The target is a bacterial T9SS type A sorting domain-containing protein.

Target sequence: MVDAARPNPFATRTSIRLTLDAAAAVDVGVYDLAGRRLATLHAGPLAIGVHTFDWDGRPDDGGAVRSGVYFVRAGVVGHPATTQKLVMVRGD

Starting minibinder sequence: LSPAERRRVRREIRTTQHMIRVVKGMIRGFERKLDETPKARTEKRALYLDTKRFLEEQIIPNLEEKEARLKAML

Folding the sequences together gives this model.
């Protein structure tokens, strides 16, 4: 289960919390409105418990950091994927 | 509050106000996307509408509440 990111909106970075009831293979990615995957926050098995992932708004490919709405998606094997909206607001 | 603490709170108010302005701009952007997207593109329109509602119903009220709490500290 993916909790809402904190802070949200964020200017520099945000933390996403995932709570697992059992060990599972997990994929956590960030996507734009077009469905393009911008970042991988985690890929692989995780134990039962609470896991925290940070994102600083930077795409993995080094593209521009832009104000906008993004989506974090947590895919947990054996469960429907969950999604939360991220709101990035650049200062300046 | 000390002078330093008041300065920090006023900075946080300005940051919160900036976020409100930018998010309102995002909402107007989604209104334009809806106007420009043909009605036959139902999935795309639903995404834009859901996102606009999220910003209007969750993000803006929470930011405005934060602004009010910060102003009350002064």

Every structure and every effect on binding described here comes from computation, not from measurement.

Trial 1. After the binder's V23F mutation, does binding to the target go down?

Result: Yes, it is predicted to drop sharply, and the starting design remains the current lead. V23, on the binder's first helix, only grazes the target's P9, V87 and V89. With phenylalanine there, no reliable bound structure emerges, perhaps because the ring needs more room than the gap allows.

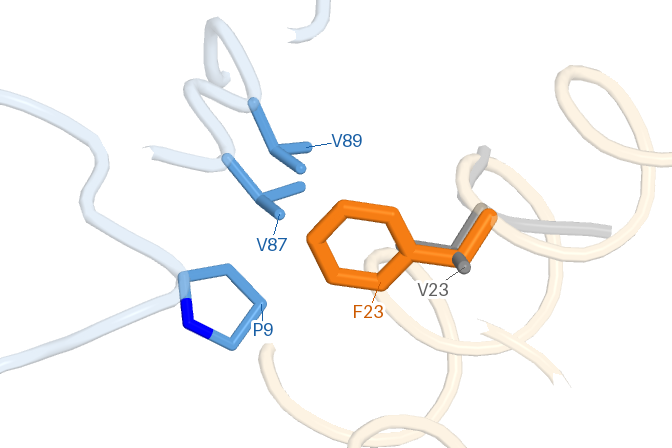
V23F overlaid on the earlier design's pose near target P9, V87 and V89, with the old side chain gray, the new one orange and the target's residues blue. In every panel, a dashed line is a polar contact in that particular model; some don't hold up in repeat predictions, and the text doesn't count them.

Trial 2. Will the target be bound less tightly after L47I+F54Y+L55R+L63E?

Result: Yes, far less tightly by prediction. These second-helix residues all meet the target: L47 at L33 and F71, F54 at K85, L55 at V69 and V87, and L63 at P9. The variant cannot be placed with confidence. Charges facing nonpolar surface at 55 and 63 are plausible culprits, though neither is tested alone.

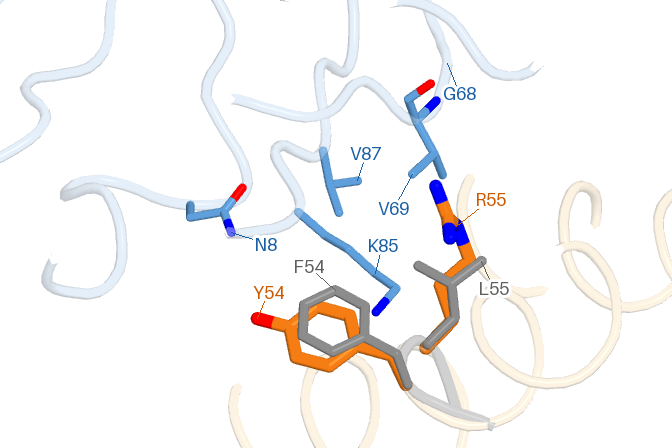
L55R and F54Y overlaid on the earlier design's pose, near target V69, K85 and V87.

Trial 3. Could L47K weaken the interaction with the target?

Result: Unlikely; it is predicted to stay similar, and the mutation is not kept. Lysine gives up leucine's contact with target F71, but still lies against target L33 and hydrogen-bonds to its backbone. The new bond may offset the lost packing.

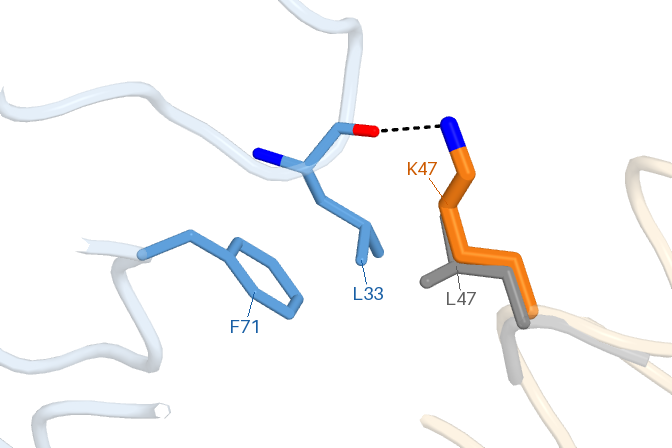
L47K beside target L33 and F71.

Trial 4. What is the expected affinity change for the H18I variant?

Result: None to speak of, so histidine stays. On the first helix, H18 hydrogen-bonds to the backbone of target R90, whereas isoleucine makes no lasting contact. That bond seems to contribute little, perhaps because water can replace it.

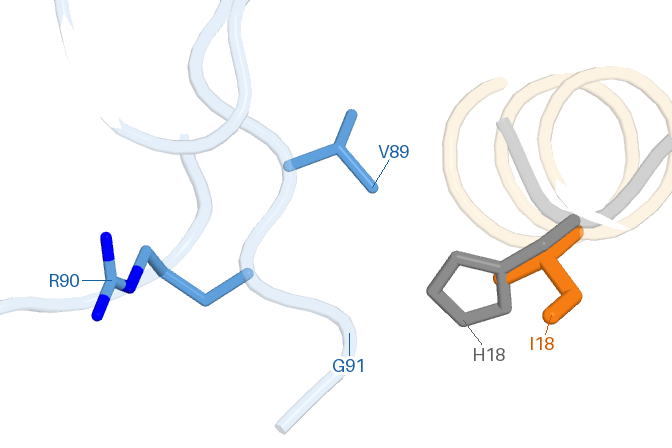
H18I near target V89, R90 and G91.

Trial 5. After V22I, does binding go down?

Result: Yes, the modelled binding goes down, and valine is retained. Both side chains rest on target V89, but in the variant the binder's M19, a helical turn away, loses touch with target P9. The extra carbon may nudge the local fit.

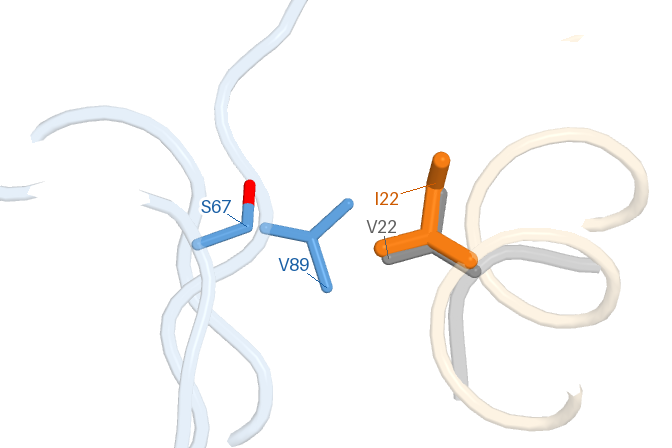
V22I with target S67 and V89.

Trial 6. Will the target be bound less tightly after M26F?

Result: No, more tightly according to the prediction, and this variant becomes the current lead. Like methionine, phenylalanine reaches from the first helix to target S67, G68 and V87. Glycine has no side chain, so G68 leaves backbone exposed that a flat, rigid ring probably covers better. The gain comes even though binder L55 loses contact with target V87.

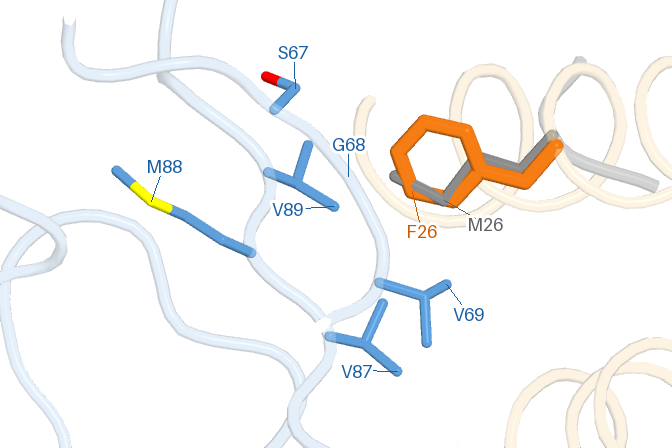
M26F among target residues including S67, G68 and V87.

Trial 7. Could M19Q weaken the interaction?

Result: Unlikely; it is predicted to strengthen it, and Q19 joins F26 in the current lead. Methionine touches target P9 and V89, while glutamine keeps only V89, and binder L55 regains target V87. A polar tip may suit this spot beside the target's loops, but the contacts do not clearly explain the gain.

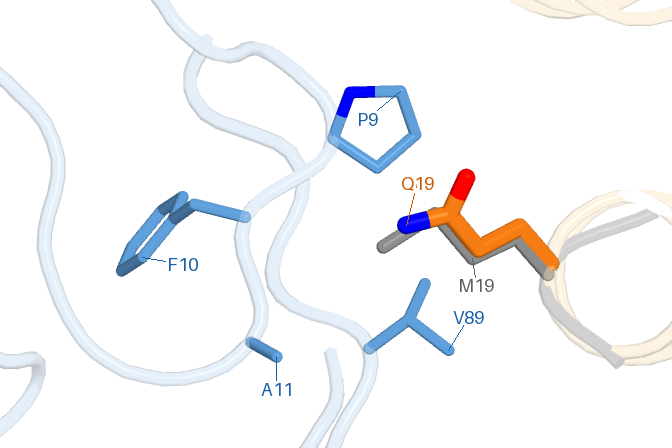
M19Q near target P9, F10, A11 and V89.

Trial 8. What is the expected affinity change for the D50Y variant?

Result: A decrease, so the mutation is dropped. D50, on the second helix, forms a salt bridge with target K85. Tyrosine can lie against that lysine but cannot balance its charge, and binder L47 also loses target F71. The charge pair appears to be worth more than the ring's packing.

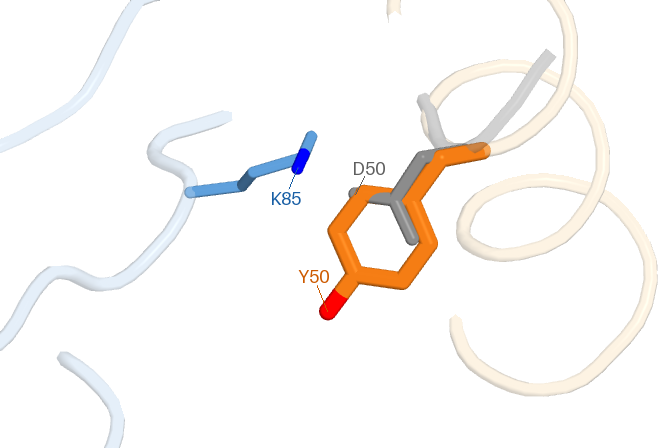
D50Y next to target K85.

Trial 9. After F26L+L47F+T51N+F54W, does binding go down?

Result: Yes, steeply in the prediction, and the current lead stands. Leucine at 26 keeps target G68 but loses S67 and V87. Where T51 sat against target V69, asparagine only brushes the surface, and binder L55 loses target V87. F47 preserves leucine's contacts, and W54 adds target V69 and V87 to K85. Thinner packing at 26 and 51 may outweigh tryptophan's reach, but the effects cannot be separated.

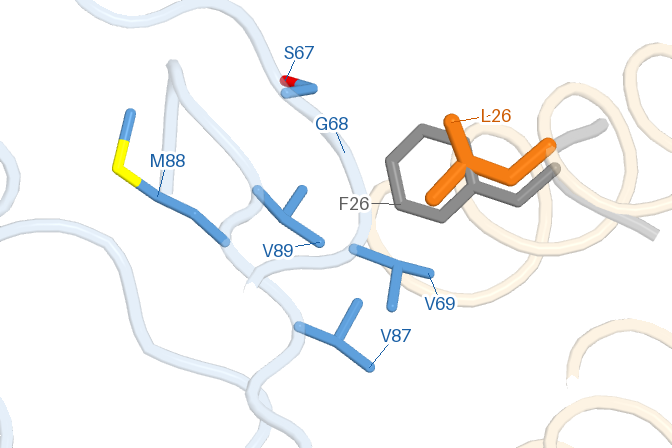
F26L among target residues including S67, G68 and V87.

Trial 10. Will the target be bound less tightly after K39P?

Result: No, about equally tightly in the model, and lysine stays. Position 39 lies in the loop between the binder's helices, where neither residue has a stable target contact. The loop seems to tolerate proline's rigid backbone.

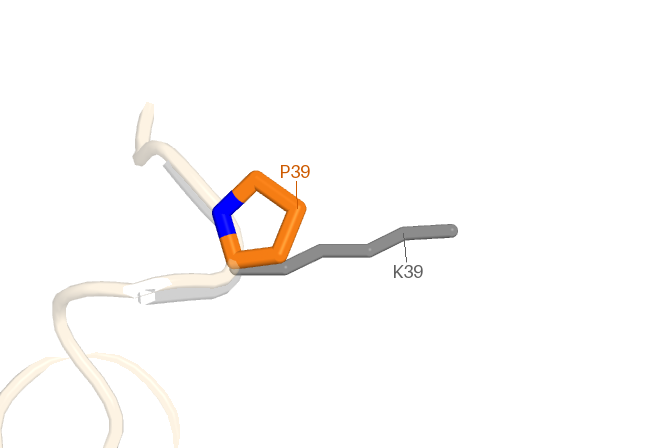
K39P, with no target residue close enough to be drawn.

Trial 11. Could A40S weaken the interaction?

Result: Unlikely; predicted binding stays similar, and serine is not adopted. Neither residue at this loop position engages the target, so the added hydroxyl presumably just faces water.

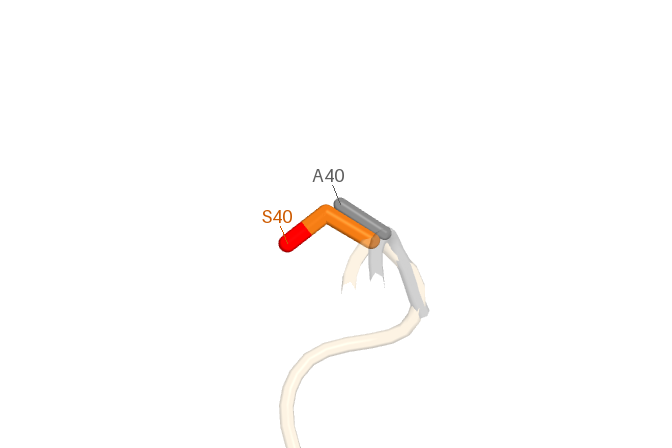
A40S, with no target residue near enough to show.

Trial 12. What is the expected affinity change for the H18Y+K33L+T51I+A68E variant?

Result: An increase, and all four mutations enter the current lead. H18 bonded to the backbone of target R90 and touched D92; tyrosine trades that bond for a broader fit against V89, G91 and D92. Replacing threonine with nonpolar isoleucine at 51 keeps target V69 and adds F71. Binder Y48 also picks up target L33, while binder L55 lets go of target V87.

Binder position 33 only skims the target's own L33 before and after, and binder position 68 has no regular contact. Y18 and I51 are therefore the likeliest contributors, although neither is isolated.

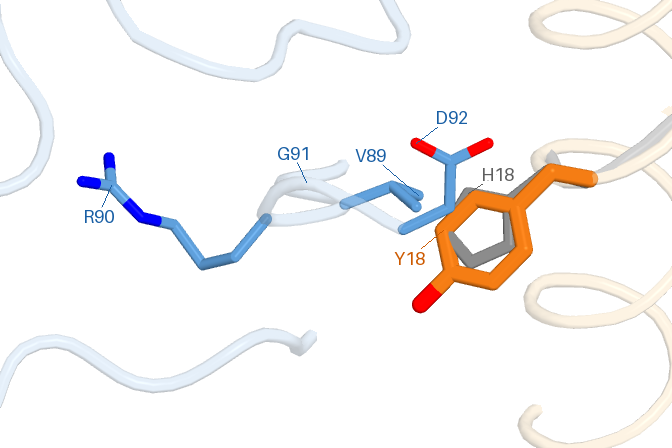
H18Y beside target V89, R90, G91 and D92.

Trial 13. After Q19I+V23F+I51F+L63V, does binding go down?

Result: Yes, a large fall is predicted, and none is kept. The mutations alter the binder residues that meet target V89 (Q19), V69 and F71 (I51), and P9 (L63), and no trustworthy complex is found. V23F was damaging alone and may be enough to explain this, so little can be concluded about the others.

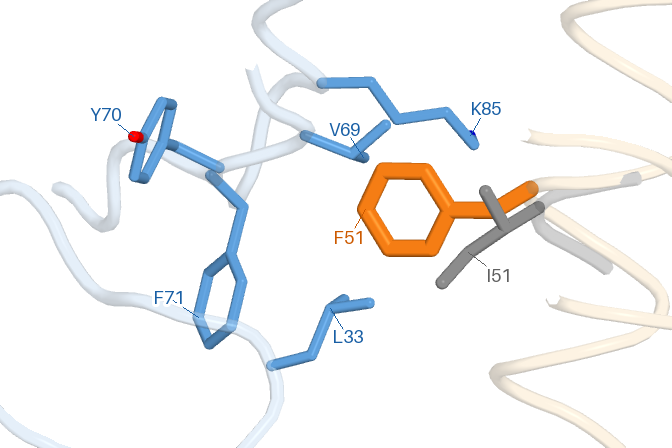
I51F among target residues including L33, V69 and F71.

Trial 14. Will the target be bound less tightly after Y18K+F30K+I51V+F54N?

Result: Yes, much less tightly as computed, leaving the current lead in place. Three rings disappear: Y18 from the target's V89–D92 loop, F30 from target L33 and V69, and F54 from target K85. Position 51 also shrinks. The binding arrangement becomes uncertain, probably because so much nonpolar cover goes at once.

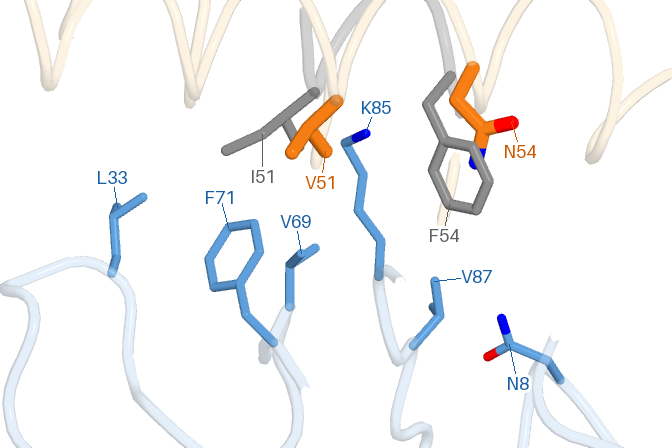
I51V and F54N overlaid on the earlier design's pose, near target V69, F71 and K85.

Trial 15. Could L55G weaken the interaction?

Result: Yes, it is predicted to weaken it greatly, so leucine stays. L55 sits against target V69, and glycine has no side chain to maintain that contact. It probably leaves a hollow in the interface, and its flexibility may also loosen the second helix.

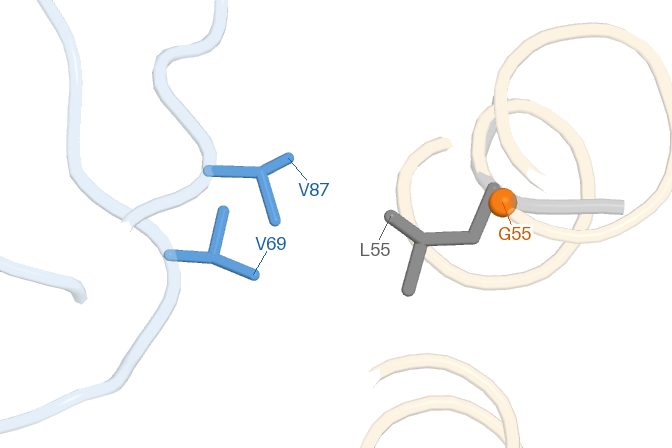
L55G opposite target V69 and V87.

Trial 16. What is the expected affinity change for V22I on the current lead?

Result: None to speak of, and it is not carried forward. Either residue again contacts target V89. The same mutation was unfavorable in trial 5, but the neighboring binder positions 18, 19 and 26 have since changed. Its cost seems to depend on its surroundings, and it helps in neither setting.

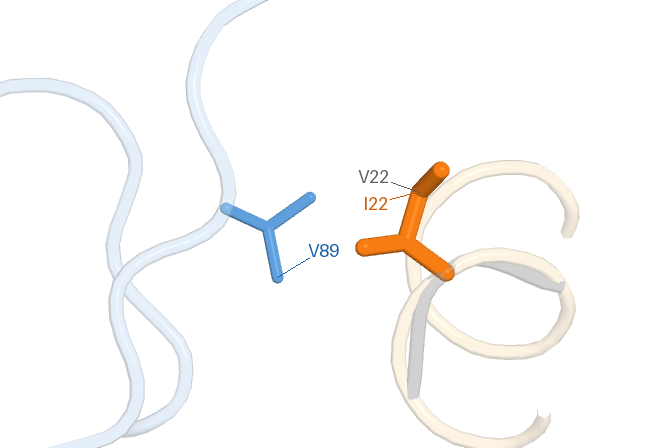
V22I against target V89.

Trial 17. After L55F, does binding go down?

Result: Yes, predicted binding goes down, and the current lead is unchanged. The ring meets target V87 instead of V69, and binder F54 now reaches V87 too. Both glycine and phenylalanine lose V69, which suggests that leucine's size and shape suit that contact.

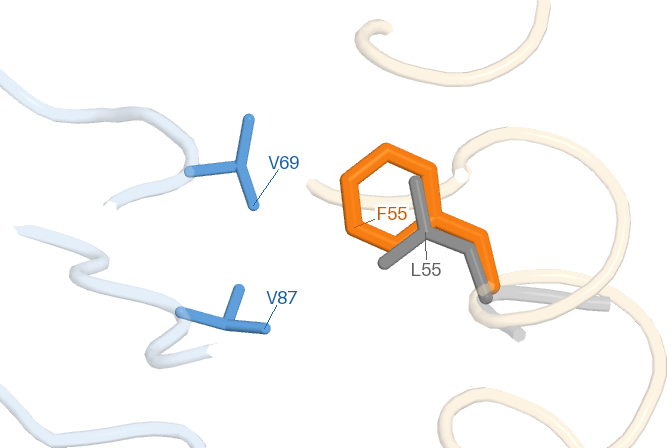
L55F with target V69 and V87.

Trial 18. Will the target be bound less tightly after V22L+F30N+F54L+L63E?

Result: Yes, the prediction is far less tightly, and the variant is set aside. V22 met target V89, F30 met L33 and V69, F54 met K85, and L63 met P9; the variant yields no dependable bound model. Polar groups at 30 and 63 would suit those nonpolar partners poorly, though no single mutation can be blamed.

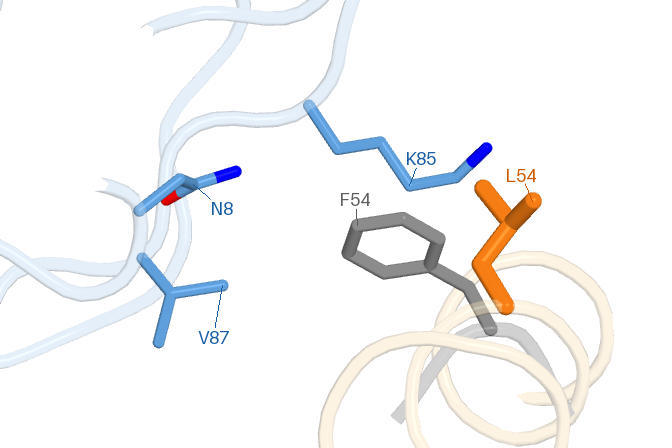
F54L overlaid on the earlier design's pose, near target N8, K85 and V87.

The best design overall is the one from trial 12, carrying H18Y+M19Q+M26F+K33L+T51I+A68E. It is predicted to bind far better than the starting design, with a confidently modelled interface.

Final sequence: LSPAERRRVRREIRTTQYQIRVVKGFIRGFERLLDETPKARTEKRALYLDIKRFLEEQIIPNLEEKEERLKAML

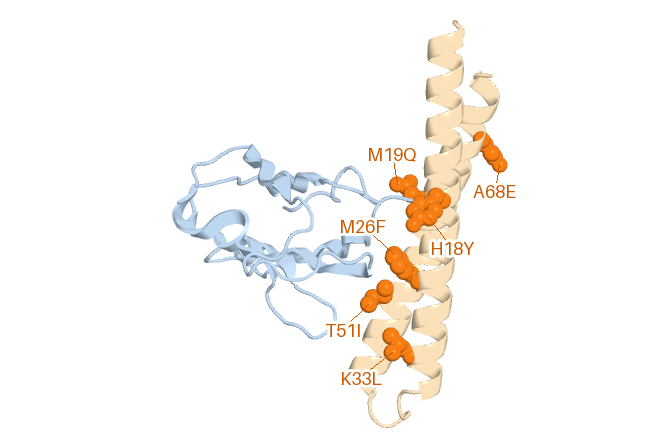
The whole final complex, with the target pale blue, the binder pale orange and the side chains that differ from the start as orange spheres.

The predictions favor two helices laying well-fitted, mostly nonpolar side chains across the target's strands and adjoining loops. On the binder's first helix, they favor phenylalanine at 26 over target S67, G68 and V87, and glutamine at 19 with valine at 22 against target V89. The best design also has F30 on target L33 and V69, and Y18 along the V89–D92 loop, though neither is assessed alone.

On the second helix, they favor leucine at 55 against target V69 and an acidic residue at 50 to pair with target K85. With less direct support, I51 covers target V69 and F71, F54 flanks K85, I59 and L63 cover the region around P9, and L47 and Y48 meet target L33. Binder position 47 tolerates lysine, and the loop mutations tried at 39 and 40 make little difference.

The predictions argue against a bulky ring at 23, glycine or phenylalanine at 55, and trading the salt bridge at 50 for a ring. They also disfavor combinations that put polar or charged groups at 30, 55 or 63, where the binder faces nonpolar target surface.